Mutating a minibinder against a Pyricularia oryzae DUF7888 protein

The binder covered an exposed strand of this DUF7888 domain-containing protein from Pyricularia oryzae, along with the loops around it. All structures and outcomes here were computed, with no affinity ever measured.

Target: MRFSTVAVLAIFGAVQATPIAAPEPVLETAVDAPIEARAILSGGEDFAPAQLEKRLDPITTSIVVAAGSALATKAVDAAVKAVGNAIKGLQNWDKVREEFTKKTVSEMWAKIDKKAYSAAVCYNMDYDAPNIDGKTSVAVKSGLLKTTYDCFFMKAGAQTFKGKGDGGFQNMAAQHDSRCTYDSKAITLTCK

Starting binder, 64 residues: EKNYYYYLYNKKGKRIYIEIRRREKDGKPVYRLIVYDPKGEPRRAYDDYDKEELNKVIQIVLEE

Modelled complex:
């Protein structure tokens, strides 16, 4: 059984020799990891969701770290705080993340000198971005659901942002003008 | 930082590929969970858990 192999599992891993590698489908690595295959679940009760209000735990946004010029970091800070207040009433984790990314870059872009900066970006996966300012790491949380976005400006001038994961609005948003072109298959924002 | 890769089966029997990244913060381990889509790209990130919280988040992912 595969999962268990993990099992192997993980639990132990008594013997295993396997190296850790970037995932290809079906790659197995048995090192110290928590494996819990047990689902608990959900009742047999099926009401249409619209008839029952599903409550999300209280939503918080908090700045974990920020770095950059005072003007850029203040612009990001203000945007994050305004958006954190605006999303508190949302009841769906996907929507919380989509609204956070979209609204935050929109607020950042509205507040910044567009001669000095060509884009505002928020992203919660790994990326390469060589010439940025105001980078602010923001934890968005509801109970155990928590993800951290880096929100920043790209300085004017030639450069490329390259995301290393999915680019849907739950993970990424960018606001920019015609100096930049976004490629949604490559997850790149290329600016001149 | 150490990266561990696994696949688990959710309640519907679908294979879910995950990566767990462990790092140290203030002398204690802190974990990140990344869930991959079937094409092998990182799709969801869940950040900054201790081990007990990580196990609970994994259970949430397996219920999806």
């Amino acid at each position: 059984m595969r999962f268990s192999t993990v099992a192997v599992l993980a639990i132990f891993g008594a013997v295993q020799a396997t190296p850790i590698a970037a995932p290809e489908p079906v790659l197995e690595t048995a090192v110290d990891a928590p494996i819990e295959a047990r689902a608990i679940l959900s009742g047999g009760e099926d009401f249409a969701p619209a008839q029952l209000e599903k409550r999300l735990d209280p939503i918080t946004t908090s700045i974990v770290v920020a770095a950059g010029s005072a003007l850029a970091t203040k612009a990001v800070d203000a945007a994050v705080k305004a958006v954190g207040n605006a999303i508190k009433g949302l009841q769906n984790w996907d929507k919380v993340r989509e609204e956070f990314t979209k609204k935050t870059v929109s607020e950042m872009w509205a507040k910044i000198d567009k001669k000095a900066y060509s884009a505002a970006v928020c992203y919660n996966m790994d990326y390469d971005a060589p010439n940025i300012d105001g980078k602010t790491s923001v934890a968005v949380k509801s109970g155990l659901l928590k993800t951290t976005y880096d929100c920043f400006f790209m300085k004017a001038g030639a450069q490329t942002f390259k995301g290393k994961g999915d680019g849907g609005f739950q993970n990424m948003a960018a606001q920019h003008d015609s100096r930049c072109t976004y490629d949604s298959k490559a997850i790149t924002l290329t600016c001149k | 930082e150490k990266n561990y890769y696994y696949y688990l089966y959710n309640k519907k029997g679908k294979r879910i590929y995950i990566e767990i990244r462990r790092r140290e913060k203030d002398g204690k381990p802190v974990y990140r969970l990344i869930v991959y889509d079937p094409k092998g790209e990182p799709r969801r990130a869940y950040d900054d858990y201790d081990k007990e919280e990580l196990n609970k988040v994994i259970q949430i992912v397996l219920e999806e």

The binder's fourth strand ran along target K146 to T148, its helix rested on target L144, and its R21 and R32 formed salt bridges with target D126. Each variant was built on, and compared with, the best design so far, called the template. Mutations always refer to the binder.

When it came to R32F+R44M, predicted binding got worse. R32, on the third strand, had paired with target D126 and hydrogen-bonded to the N124 backbone, and phenylalanine can do neither. R44M removed a positive charge near target R97, which should have been welcome, so R32F was the likelier culprit, though no reliable pose emerged to check this.

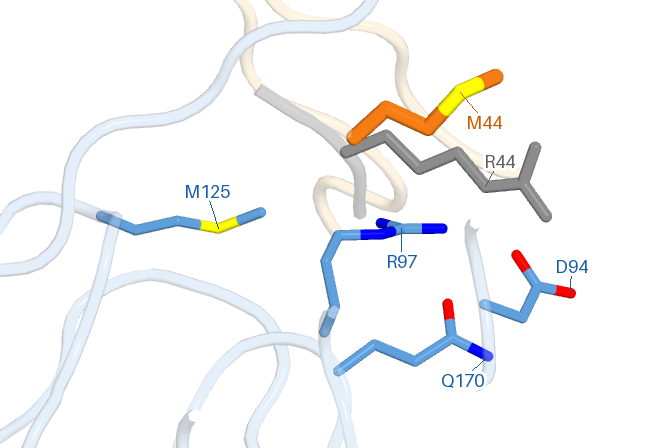
R44M overlaid on the earlier pose near target D94, R97 and M125, with the old side chain gray, the new one orange and target residues blue. Each close-up shows one of several predicted models, with close polar atoms joined by dashes; some don't hold up in repeat predictions, and the text doesn't count them.

Here's what A45H+D47F did: it lowered predicted affinity. On the fourth strand, A45 had bonded through its backbone to target T147, while D47 had hydrogen-bonded to K146, T147 and T148. Two rings may have crowded this close pairing, but the model could not place the variant with confidence.

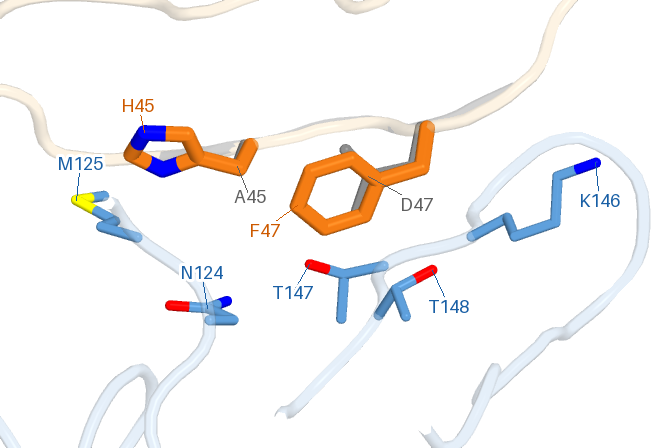
A45H+D47F overlaid on the earlier pose beside target M125 and K146 to T148.

For E19Q+N55L, the predicted call was enhanced binding. Neither the old nor the new second-strand residue held a steady contact, and the helix mutation gave up only a glancing touch on target I35 and E36. The pose shifted, and binder Y5 and Y49 stopped packing on target P23 and K146, respectively. The contacts did not explain the gain. This became the template.

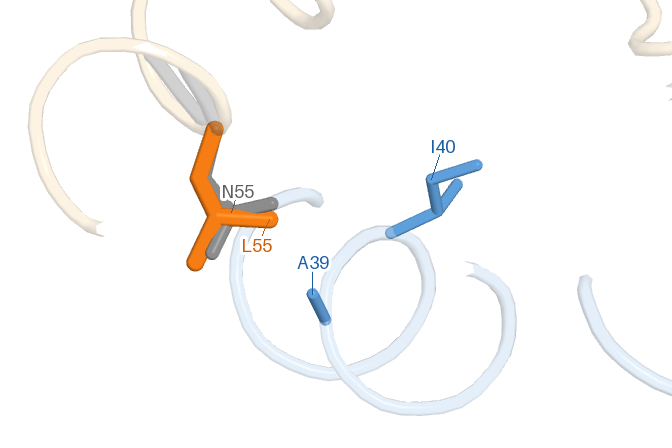
N55L near target A39 and I40, with the old binder overlaid on the new pose.

Modelled binding with K11M+A45G worsened sharply, leaving no dependable pose. K11 sat in a loop without a lasting contact, but A45 now packed on target M125. Glycine removes that methyl group and tends to loosen a strand, making it the more plausible cause.

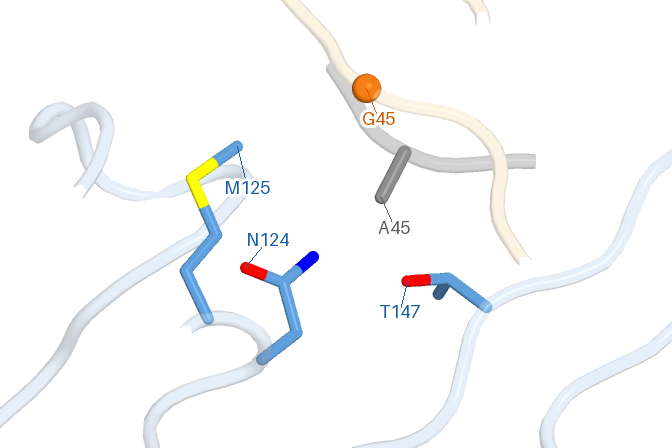
A45G beside target N124, M125 and T147.

As for A45Y+Y46A, predicted binding got much worse, and the placement was uncertain. The pair put a large ring where alanine had met target M125 and removed the ring that had packed on target L145. Crowding at one site or a gap at the other could have been responsible.

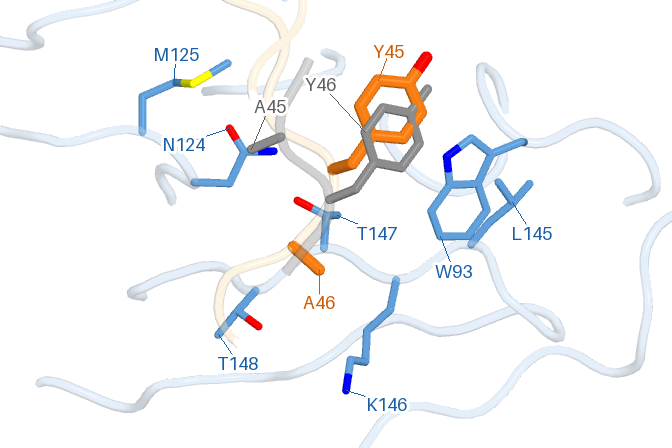
A45Y+Y46A overlaid on the earlier pose near target W93, M125 and L145.

What D47R+E63S did was cut predicted affinity heavily. E63, in the helix, had only grazed target F47 and P49, whereas D47 had nestled against target T147 and T148 and bonded to the backbone there. A long, positive arginine probably suited that spot poorly, although there was no trustworthy pose to show it.

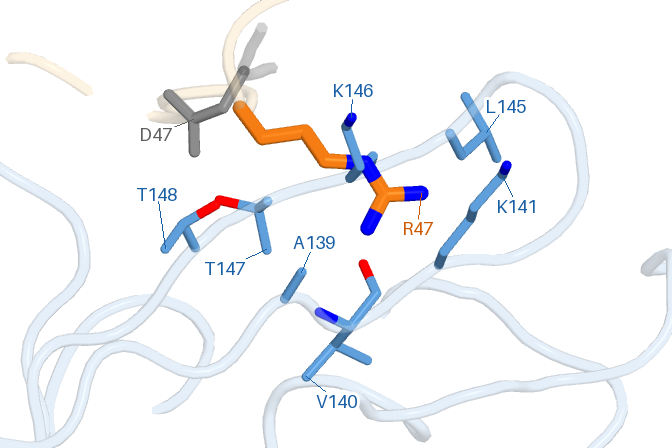
D47R overlaid on the earlier pose near target K141 and K146 to T148.

The prediction for R43N+R44M+Y49F+V57K was greatly reduced binding, without a settled pose. R43 had made a backbone bond to target N171, and R44 had only brushed its neighbours. Y49 had hydrogen-bonded to the backbone of target L144 and K146, and V57 had packed on L144 from the helix. Losing the tyrosine hydroxyl and putting a charge against leucine both looked costly, but neither was tested alone.

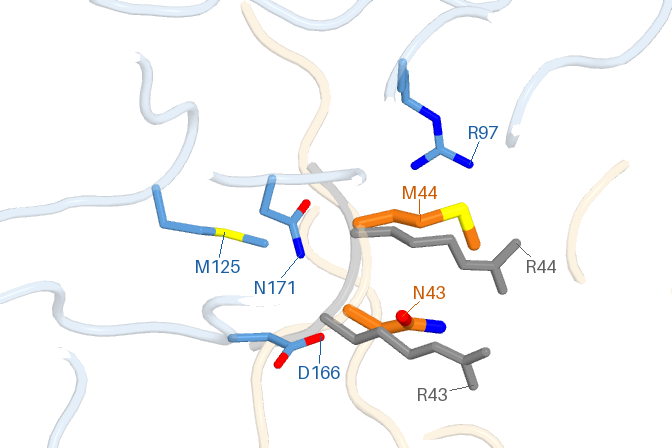
R43N+R44M overlaid on the earlier pose near target R97, M125, D166 and N171.

Computed binding with Y7S+R15D+Y31R+G40Y fell steeply. Only Y7, on the first strand, had held a steady contact, with target L27. With no reliable pose, the cause stayed unclear. Stripping aromatics from the sheet and replacing a loop glycine may have disturbed the binder's own fold.

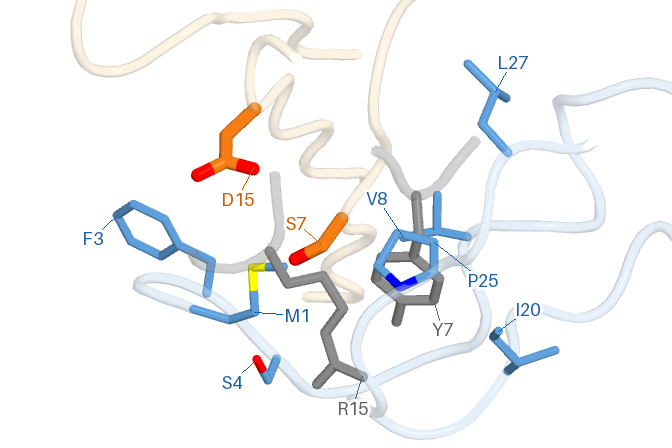
Y7S+R15D with target residues including F3, I20, P25 and L27.

When it came to Y4K+Y9M+K51I+K56F, predicted binding got far worse, and the model found no convincing placement. The first-strand tyrosines and helix residue K51 had no regular target partners. K56 had packed on target L144, where a rigid ring might fit less well than a flexible chain, but its share of the loss was unknown.

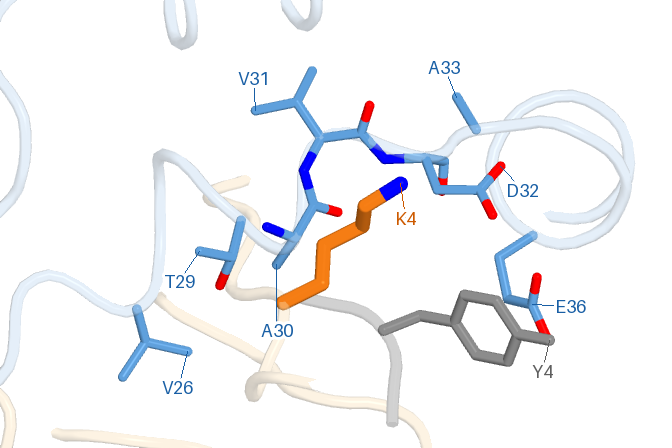
Y4K overlaid on the earlier pose near target V31, D32 and E36.

Here's what Y4F+Y49L did: it lowered predicted affinity a great deal. No firm pose remained. Y4 had made no steady contact, which pointed to Y49, since leucine cannot replace its hydrogen bonds to the target L144 and K146 backbone. Both replacements tried at 49 lacked the hydroxyl and fared badly, though always alongside other mutations.

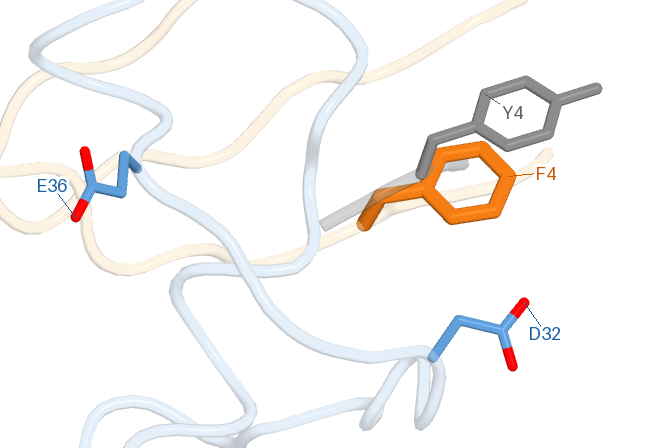
Y4F near target D32 and E36.

For R44E+A45V, the predicted call was stronger binding. R44 had only skimmed target R97, M125 and N171. Glutamate formed a salt bridge with R97, despite also sitting near the like-charged target D94. V45 kept alanine's packing on M125 and backbone bond to T147, and its branched shape suits a strand. The pose shifted, and binder Y49 regained its packing on target K146. The new charge pair was an appealing explanation, but valine may have contributed too. Both mutations entered the template.

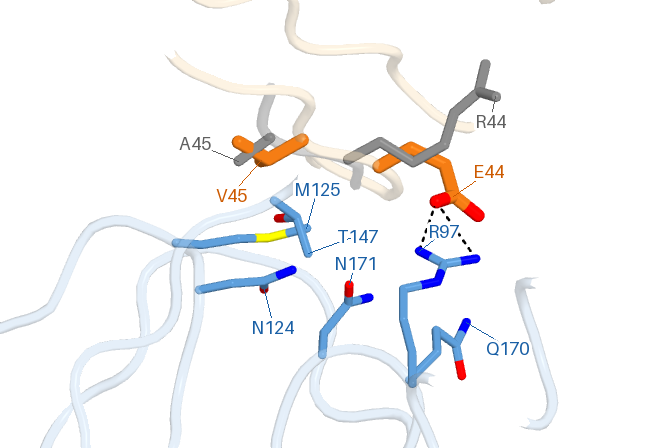
R44E+A45V among target R97, N124, M125, T147 and N171.

Predicted binding with E41I+Y46F improved. E41, in the loop before the fourth strand, had no steady partner, while isoleucine packed on target G165, where the absent side chain leaves room for a close approach. F46 packed on target L145 as tyrosine had, suggesting that the hydroxyl was dispensable. The binder also took a different pose, so the gain may not have been purely local. This was the new template.

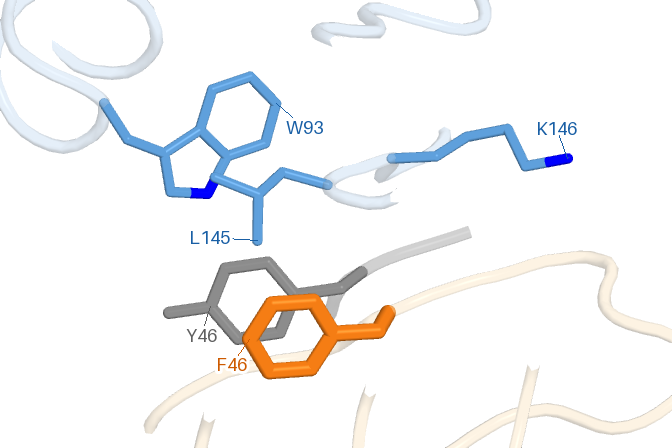
Y46F beside target W93, L145 and K146.

As for Y7K+I16V+Y36L+R43K, predicted binding got better. In this template, sheet positions 7, 16 and 36 had no steady target contact, and they gained none. K43 kept arginine's backbone bond to target N171 and added packing and a salt bridge with target D166. The shorter lysine may have placed its charge better, though the pose shifted and the mutations were not separated. All four were carried forward.

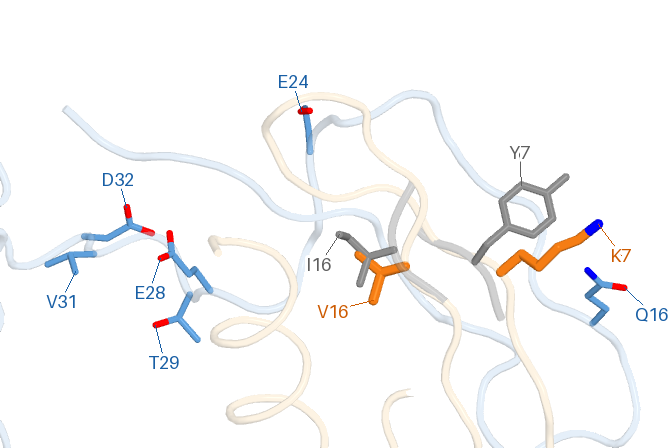
Y7K+I16V with target residues including Q16, E24, E28 and D32.

What L8F+R21Y+F46L+E53M did was lower predicted affinity substantially. F8 picked up packing on target L41 from the first strand, and M53 lay against target L144 as glutamate had. However, R21Y lost the salt bridge to target D126, and L46 only grazed target W93, L145 and K146, where phenylalanine had packed on L145. As the pose shifted, binder K43 and E44 also lost their packing on target D166 and R97. These losses presumably outweighed the new contact.

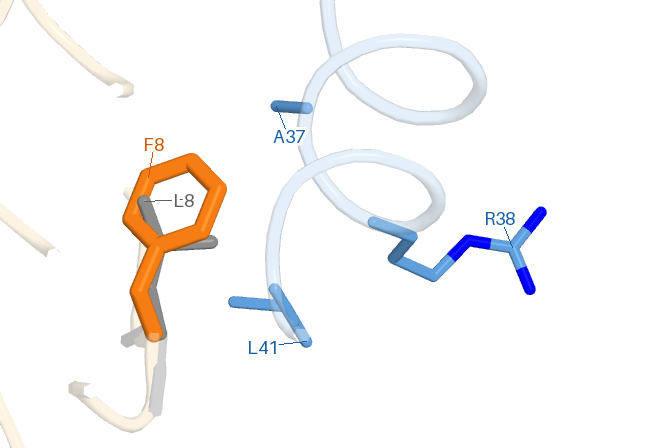
L8F near target A37, R38 and L41, with the old binder overlaid on the new pose.

The call on Y4E+K43A+E44L+L54W was much weaker predicted binding, in a different pose. Positions 4 and 54 had no lasting contacts before or after. A43 kept the backbone bond to target N171 but lost the salt bridge and packing with D166. L44 gave up the R97 salt bridge for faint contact with target A50, L52, R97 and M125. Removing both charge pairs was the likely cause.

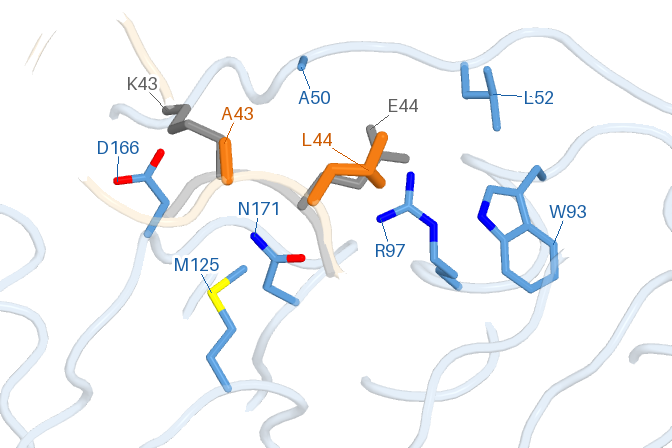
K43A+E44L near target R97, M125, D166 and N171.

The best design therefore carried Y7K+I16V+E19Q+Y36L+E41I+R43K+R44E+A45V+Y46F+N55L. Its predicted binding was far better than the starting binder's, and its interface was modelled with confidence.

Final binder: EKNYYYKLYNKKGKRVYIQIRRREKDGKPVYRLIVLDPKGIPKEVFDDYDKEELLKVIQIVLEE

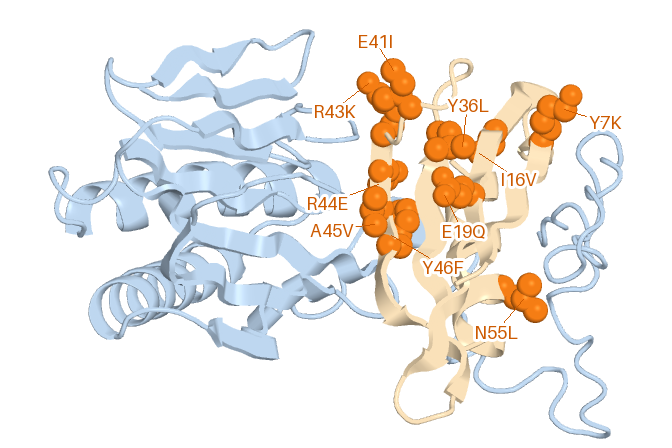
The whole final complex, with the target pale blue, the binder pale orange and side chains that differ from the start shown as orange spheres.

Overall, the predictions favored a binder strand hydrogen-bonded along target K146 to T148, with matched charges nearby: binder K43 for target D166, E44 for R97, and R21 and R32 for D126. They also favored I41 and P42 against target G165, a compact hydrophobic residue at 45 against M125, and an aromatic ring at 46 against L145. Binder D47, the Y49 hydroxyl and the helix face of E53, K56, V57 and I60 over target L144 were retained throughout the templates.

Judging from mutations that always came in groups, the things to avoid were glycine or rings at 45, smaller side chains at 46, bulky replacements at 47, loss of the hydroxyl at 49, and neutral residues in place of the salt-bridge partners.